Design review of a minibinder against an Eikenella isochorismatase-like domain-containing protein

Target sequence: MKKTVLLVIDTQQALLDMGAYRGAEMLGAIGRMLLAARTHGREVIYVRHNEADSPFAPNSHGWQIAAAVAPQVGEKVVDKWYNSAFRGTDLLDYLRGNGVERLVVVGMMTEYCVEATVRAASDLGFEVILPEGANSTLDNGRWSAKELYEHHNFDIMRGRFAAMPSVDETVALLSD

Starting binder sequence: SPRKKSPFVIEFEKQHRLMGRQIAEVRRQLASPSAGDRPALERRLAQLQESKAAVKRYLEEAAEYARRR

Modelled complex:
């Protein structure tokens, strides 16, 4: 069995308050995976985005990880300032130092920090699991959030950079 | 050098304008006597109004933070 980490990307209050595509369902899915991971001894790592003079300013209300999926005491929180969770952080050294082979990646936003991190993880040799319905994004004025979600998950990432099982299959994986 | 506006402030400003357009569209649909699922449209309108207000508050807070520096 591959050593597996659940990686929760940028699930922060400011992004959720903008009304993410199927956001309540996404949070529910993440909650189920958190329960499975914690119950069965799989590590959970949070990634938290930071940017001065913005809704992501450290310690602002919008910067807080959403209460519905909040970290527990002792769980690692990686602060980042760029799209990829690996850029300028200790994440890669930590994962390799702990023999981690597989990442379950969830959170926001599909076509930005999630995709940047998924692509980087794949290039770095990690097996990537991207559960369907566990990431989301926003309308961008030209494309709906649904179109962006489907294109980036199903046309770009699935099969090239990540496997995309259902949430139920991922809960089973984290419980194994 | 002058400080550049944060990419996320730019994104939040864009989202605020988009929500304004979406609210106007939902209101136009609700004004139609033939509007189909009126309760769904009312729920959508309420959510958009709440999200737009939240985005405005975040933009105000970011501006206040920048002024203190």

All structures and binding effects described here are model predictions, and experiments might show something different.

1. The first candidate swaps tyrosine 65 to arginine in the binder's second helix, and it is superior to the starting design by the score. The tyrosine lies against target Asp53 and Ala57, whereas the arginine rests on Ser60 of the same target loop. A flexible, charged side chain may suit this polar, acidic stretch better than an aromatic ring does, although no salt bridge from Arg65 appears. The swap is kept, and this candidate becomes the current lead.

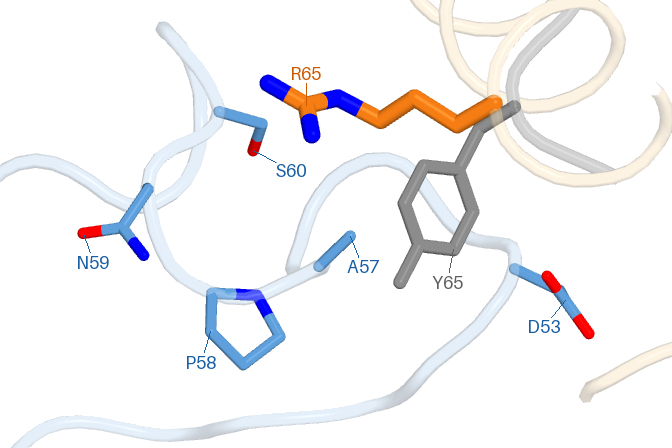
Binder tyrosine 65 to arginine, with the old side chain in gray, the new one in orange, and target residues including Asp53, Ala57 and Ser60 in blue. Throughout, dashed lines are the polar contacts of just the one model drawn; the text follows the consensus of the predictions, so the two can differ.

2. Swapping phenylalanine 12 to methionine, in the binder's first helix, gives a candidate far inferior to the current lead by the score. The phenylalanine ring spans a hydrophobic patch made of target Ala14, Met18, Pro55 and Phe56, of which methionine reaches only Met18 and Pro55. Binder Phe8 also shifts from target His49 and Glu51 toward Leu15, Met18 and Pro55, and binder Lys14 loses its hydrogen bond to the backbone of target Asn140. The likely reading is that a slim, flexible chain underfills the patch and the neighboring ring moves toward the gap. Phe12 stays.

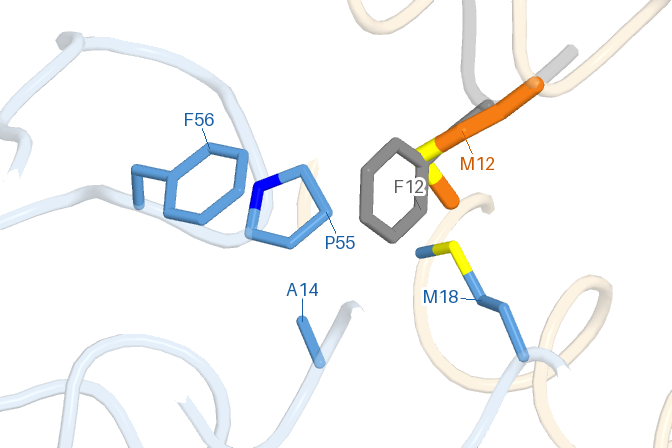
Binder phenylalanine 12 to methionine, beside target Ala14, Met18, Pro55 and Phe56.

3. The swap of serine 6 to histidine, in the loop before the binder's first helix, leaves the score about level with the current lead. Serine hydrogen-bonds to target Glu51. Histidine still touches Glu51, extends to Ala52 and Asp53, and bonds to the Ala52 backbone instead, while the bond from binder Lys14 to target Asn140 disappears. The gains and losses seem to cancel, so touching more of this loop brings no evident benefit. The swap is not carried forward.

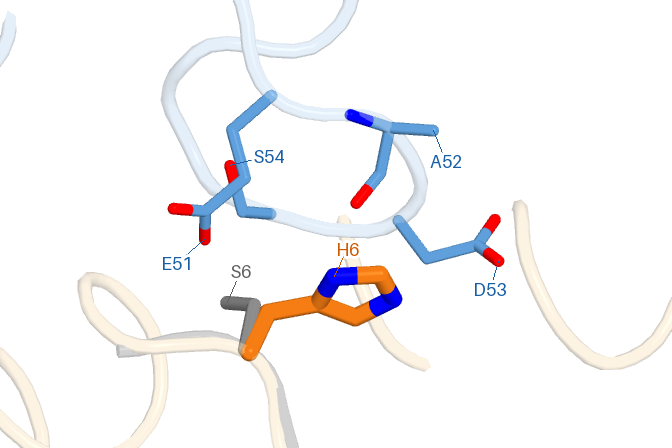
Binder serine 6 to histidine, along the target loop from Glu51 to Ser54.

4. This candidate combines phenylalanine 12 to tryptophan in the first helix with arginine 65 to leucine in the second, and by the score it is far inferior. It has no reliable predicted placement on the target, so its contacts cannot be described. Tryptophan may be too bulky for the space Phe12 fills between target Met18 and Phe56, and leucine puts a hydrophobic group where Arg65 meets the polar target Ser60. Since the swaps come together, neither can be blamed alone, and both are dropped.

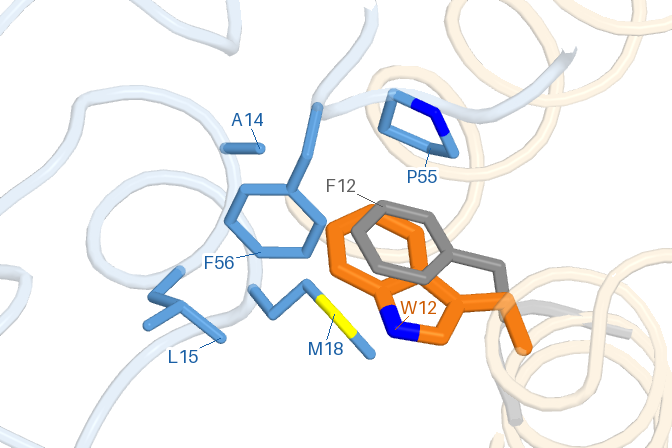
Binder phenylalanine 12 to tryptophan, with target Ala14, Leu15, Met18, Pro55 and Phe56.

5. With phenylalanine 8 to tyrosine, near the start of the first helix, the candidate is on a par with the current lead by the score. Both rings lie against target His49, Glu51 and Phe56, and both residues hydrogen-bond to Glu51 through their own backbone. The added hydroxyl finds no steady partner, which probably explains why so little changes. Farther away, binder Arg65 picks up a contact with target Ala57. The current lead is unchanged.

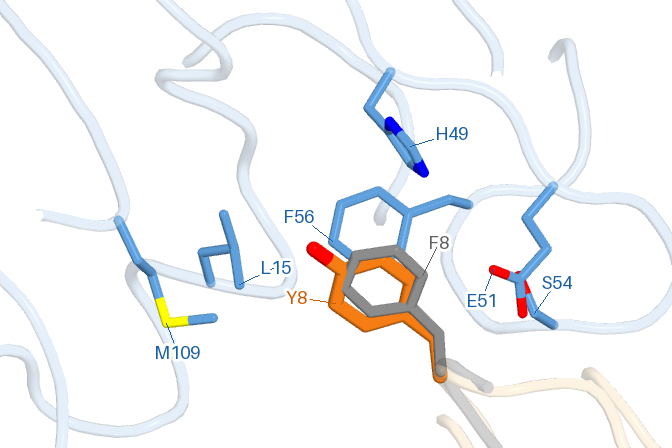
Binder phenylalanine 8 to tyrosine, among target residues including His49, Glu51 and Phe56.

6. Glutamate 61 to glutamine, in the second helix, is inferior to the current lead by the score. The glutamate only grazes target His61, and the glutamine makes no lasting contact with the target, so the contacts do little to explain the result. The swap removes a negative charge while keeping nearly the same shape, which suggests an electrostatic role, either toward the target or within the binder's own helices. Glu61 is retained.

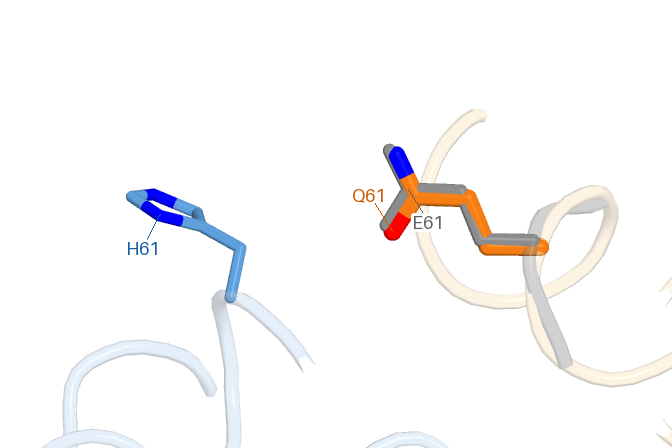
Binder glutamate 61 to glutamine, near target His61.

7. Lysine 14 to glutamine in the first helix comes with alanine 66 to arginine in the second, and the score is essentially unchanged. Lys14 touches target Asn140 and hydrogen-bonds to its backbone, whereas Gln14 has no consistent partner on the target. Arg66 keeps the alanine's contact with target Asp53 and adds a hydrogen bond to that residue's backbone, and binder Arg65 gains contact with target Ala57. A loss at one site may offset a gain at the other, or both swaps may matter little. Neither is adopted.

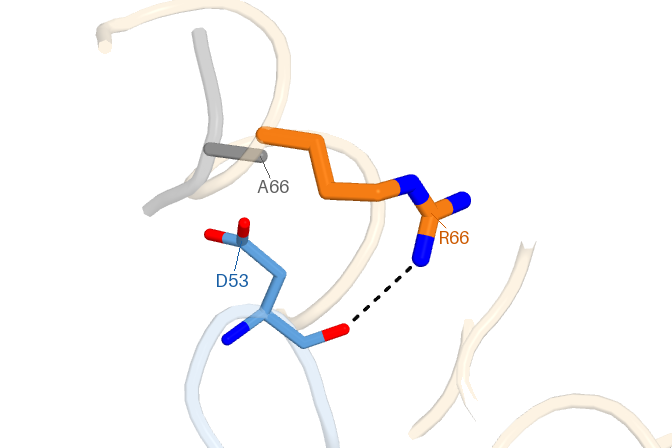
Binder alanine 66 to arginine, next to target Asp53.

8. Pairing glutamine 22 to methionine, in the first helix, with the same alanine 66 to arginine makes a candidate that is inferior by the score. Gln22 hydrogen-bonds to target Asp139, but methionine has no donor to offer that carboxylate and merely brushes it. Binder Arg66 and Arg65 make the same new contacts as in the previous candidate. The lost bond to Asp139 is therefore the likelier cause, although the methionine is not tested alone. The current lead keeps Gln22 and Ala66.

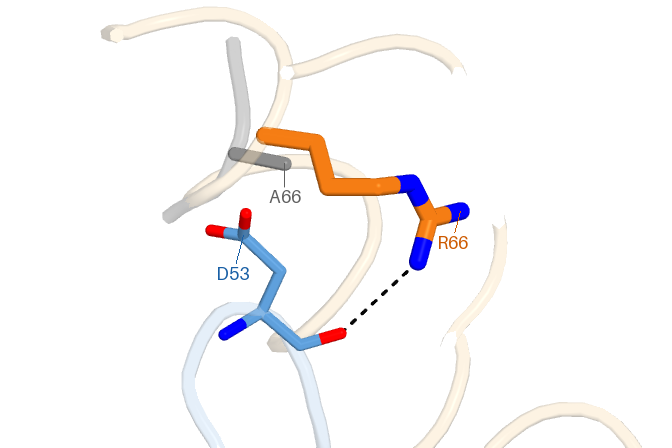
Target Asp53 with binder alanine 66 to arginine, as modelled in this candidate.

9. Valine 55 to alanine, in the second helix, is far superior to the current lead by the score. Both side chains touch target Met18, but the surrounding contacts rearrange. Binder Tyr58 now reaches Met18 while binder Gln15 and Met19 leave it, binder Pro7 meets target Glu51, and the hydrogen bond from binder Lys14 to target Asn140 is lost. One plausible reason is that the branched valine crowds Met18, and alanine lets it settle against the tyrosine ring. Alanine also favors helices more than valine does, which may contribute. This candidate, carrying Ala55 and Arg65, becomes the current lead.

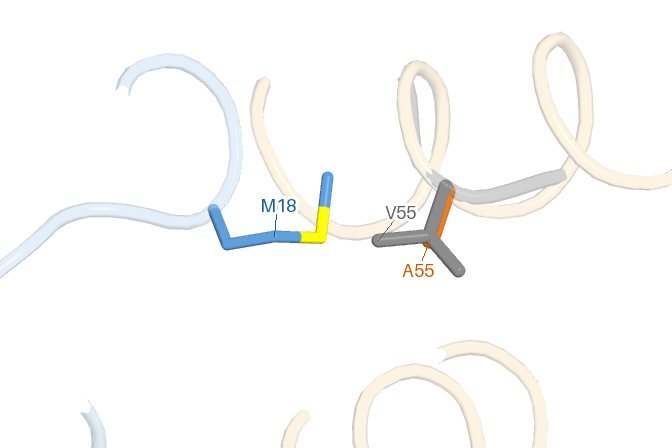
Binder valine 55 to alanine, facing target Met18.

10. Two swaps in the first helix, phenylalanine 8 to glycine and glutamate 11 to methionine, together prove superior by the score. Glycine gives up the ring's packing against target His49, Glu51 and Phe56 but preserves the backbone hydrogen bond to Glu51. Where Glu11 has no stable target contact, Met11 lies against target Phe56 and Met109. Binder Lys14 regains its bond to target Asn140, binder Leu18 also reaches Asn140, and binder Pro7 leaves Glu51. Methionine appears to take over the hydrophobic role from a turn farther along the helix, perhaps using room the ring vacates, but the credit belongs to the pair. Both swaps enter the current lead.

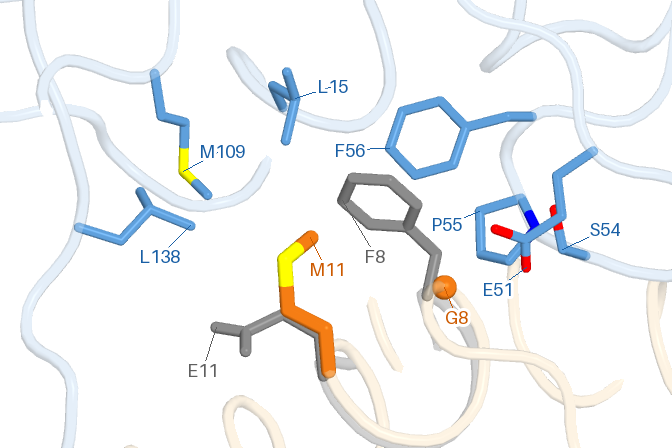
Binder phenylalanine 8 to glycine and glutamate 11 to methionine, with target residues including Glu51, Phe56 and Met109.

11. By the score, arginine 65 to serine in the second helix is about even with the current lead. The arginine's contact with target Ser60 gives way to a hydrogen bond from serine to target Asp53, and binder Leu18 slips off target Asn140. A long polar side chain and a short one thus serve about equally here. The first candidate's gain may then owe more to removing tyrosine than to anything specific about arginine, though the two comparisons have different backgrounds. Arg65 remains.

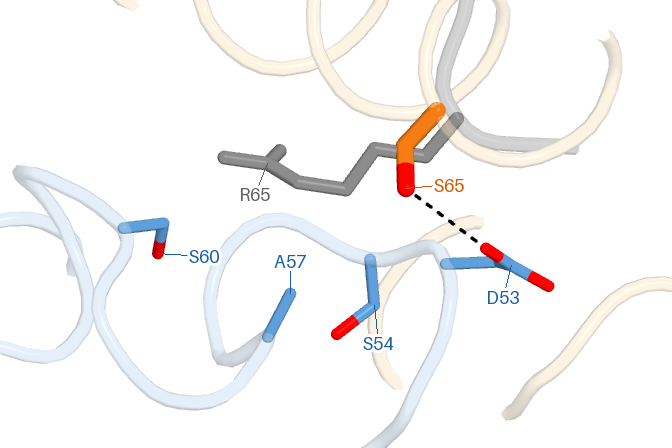
Binder arginine 65 to serine, beside target Asp53, Ser54, Ala57 and Ser60.

12. The candidate with phenylalanine 12 to glutamine, in the first helix, is far inferior by the score. No trustworthy arrangement of the complex emerges, so only the original contacts can guide an explanation. Phe12 covers target Ala14, Met18, Pro55 and Phe56, whose nonpolar side chains offer an amide little to replace its hydrogen bonds with water. Taken with the methionine result, this suggests that the patch needs both hydrophobicity and the breadth of a phenyl ring. The swap is discarded.

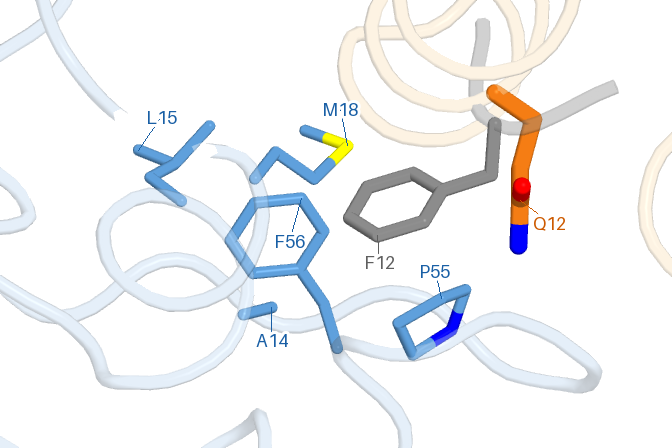
Binder phenylalanine 12 to glutamine, amid target Ala14, Leu15, Met18, Pro55 and Phe56.

13. Changing alanine 62 to lysine in the second helix leaves the candidate far inferior to the current lead by the score. The alanine's methyl group sits against target Ser54, while the lysine holds no steady contact with the target. Other contacts go too: binder Leu18 with target Asn140, binder Tyr58 with target Met18, and binder Ala66 with target Asp53. Losses across both helices suggest that a long, charged chain cannot fit at this close approach and displaces the binder. Ala62 is kept.

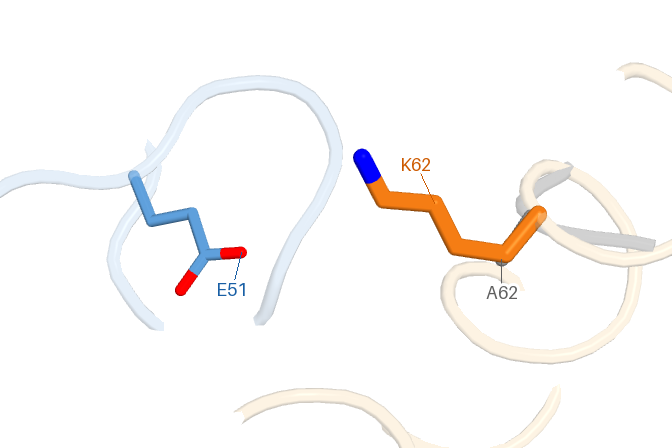
Binder alanine 62 to lysine, with the old binder laid onto the new pose and target Glu51 drawn.

14. Tyrosine 58 to lysine, also in the second helix, is far inferior by the score. Tyr58 lies against target Ala14, Asp17, Met18, Pro55, His61 and Gly62, and hydrogen-bonds to Asp17. The lysine candidate cannot be placed on the target with confidence. Lysine could in principle pair with Asp17, but its narrow chain probably cannot replace a ring that bridges two helical segments and a loop of the target. The current lead retains Tyr58.

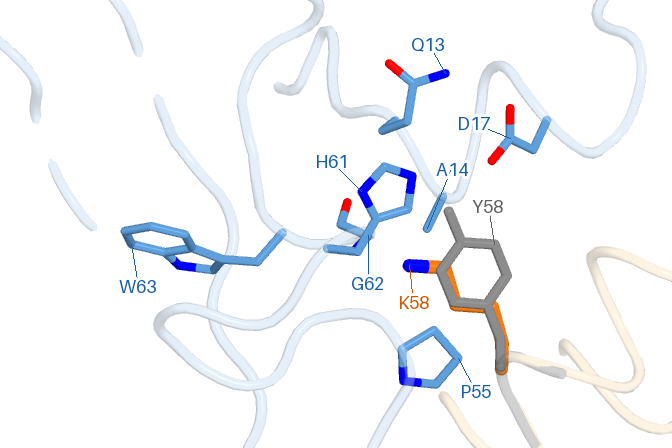
Binder tyrosine 58 to lysine, with the variant laid onto the earlier design's pose among target residues including Ala14, Asp17, Pro55 and His61.

15. Glycine 8 to arginine and methionine 11 to isoleucine, both in the first helix, yield a candidate that is far inferior by the score. In the current lead, the Gly8 backbone bonds to target Glu51 and Met11 reaches target Phe56 and Met109; with the swaps, the predicted complex is too uncertain to read. Arginine may crowd the space beside position 11, and the shorter, branched isoleucine may lack methionine's reach. Their effects cannot be separated, and neither swap is kept.

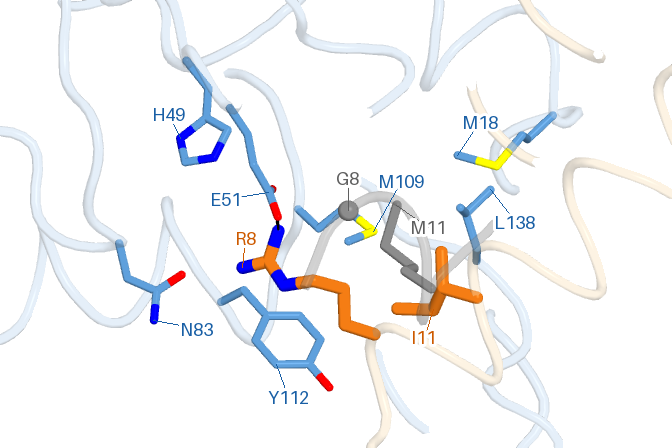
Binder methionine 11 to isoleucine and glycine 8 to arginine, with target residues including Met18, His49, Glu51 and Met109.

The best design overall is candidate 10, which is far superior to the starting design by the score and has a confidently predicted interface. It carries phenylalanine 8 to glycine, glutamate 11 to methionine, valine 55 to alanine and tyrosine 65 to arginine.

Final binder sequence: SPRKKSPGVIMFEKQHRLMGRQIAEVRRQLASPSAGDRPALERRLAQLQESKAAAKRYLEEAAERARRR

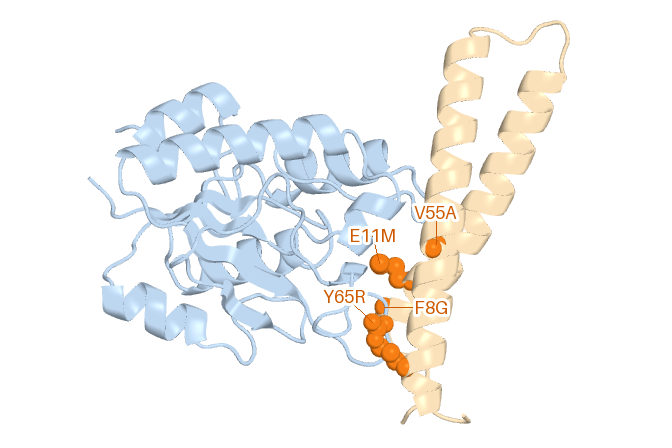
The whole final complex, with the target in pale blue, the binder in pale orange, and the side chains that differ from the start as orange spheres.

The predictions favor a binder that sets two aromatic rings around target Ala14, Met18 and Pro55: Phe12, which extends to target Phe56, and Tyr58, which hydrogen-bonds to target Asp17. They favor small residues on either side of that tyrosine, with binder Ala55 against target Met18 and binder Ala62 against target Ser54. Near target Phe56 and Met109, the preferred arrangement is a long, flexible hydrophobic chain at binder position 11, methionine, together with glycine at position 8.

Around this core, the predictions favor polar residues. Binder Gln22 appears worth keeping as a hydrogen-bond partner for target Asp139, and binder Glu61 is preferred to glutamine for reasons the contacts leave open. Binder position 65 accepts arginine or serine and position 6 accepts serine or histidine, while the bond from binder Lys14 to target Asn140 seems dispensable. For predicted binding, the changes to avoid are replacing either core ring with a flexible chain, and putting valine at position 55 or lysine at position 62. Trp12 with Leu65, and Arg8 with Ile11, are also strongly disfavored as pairs.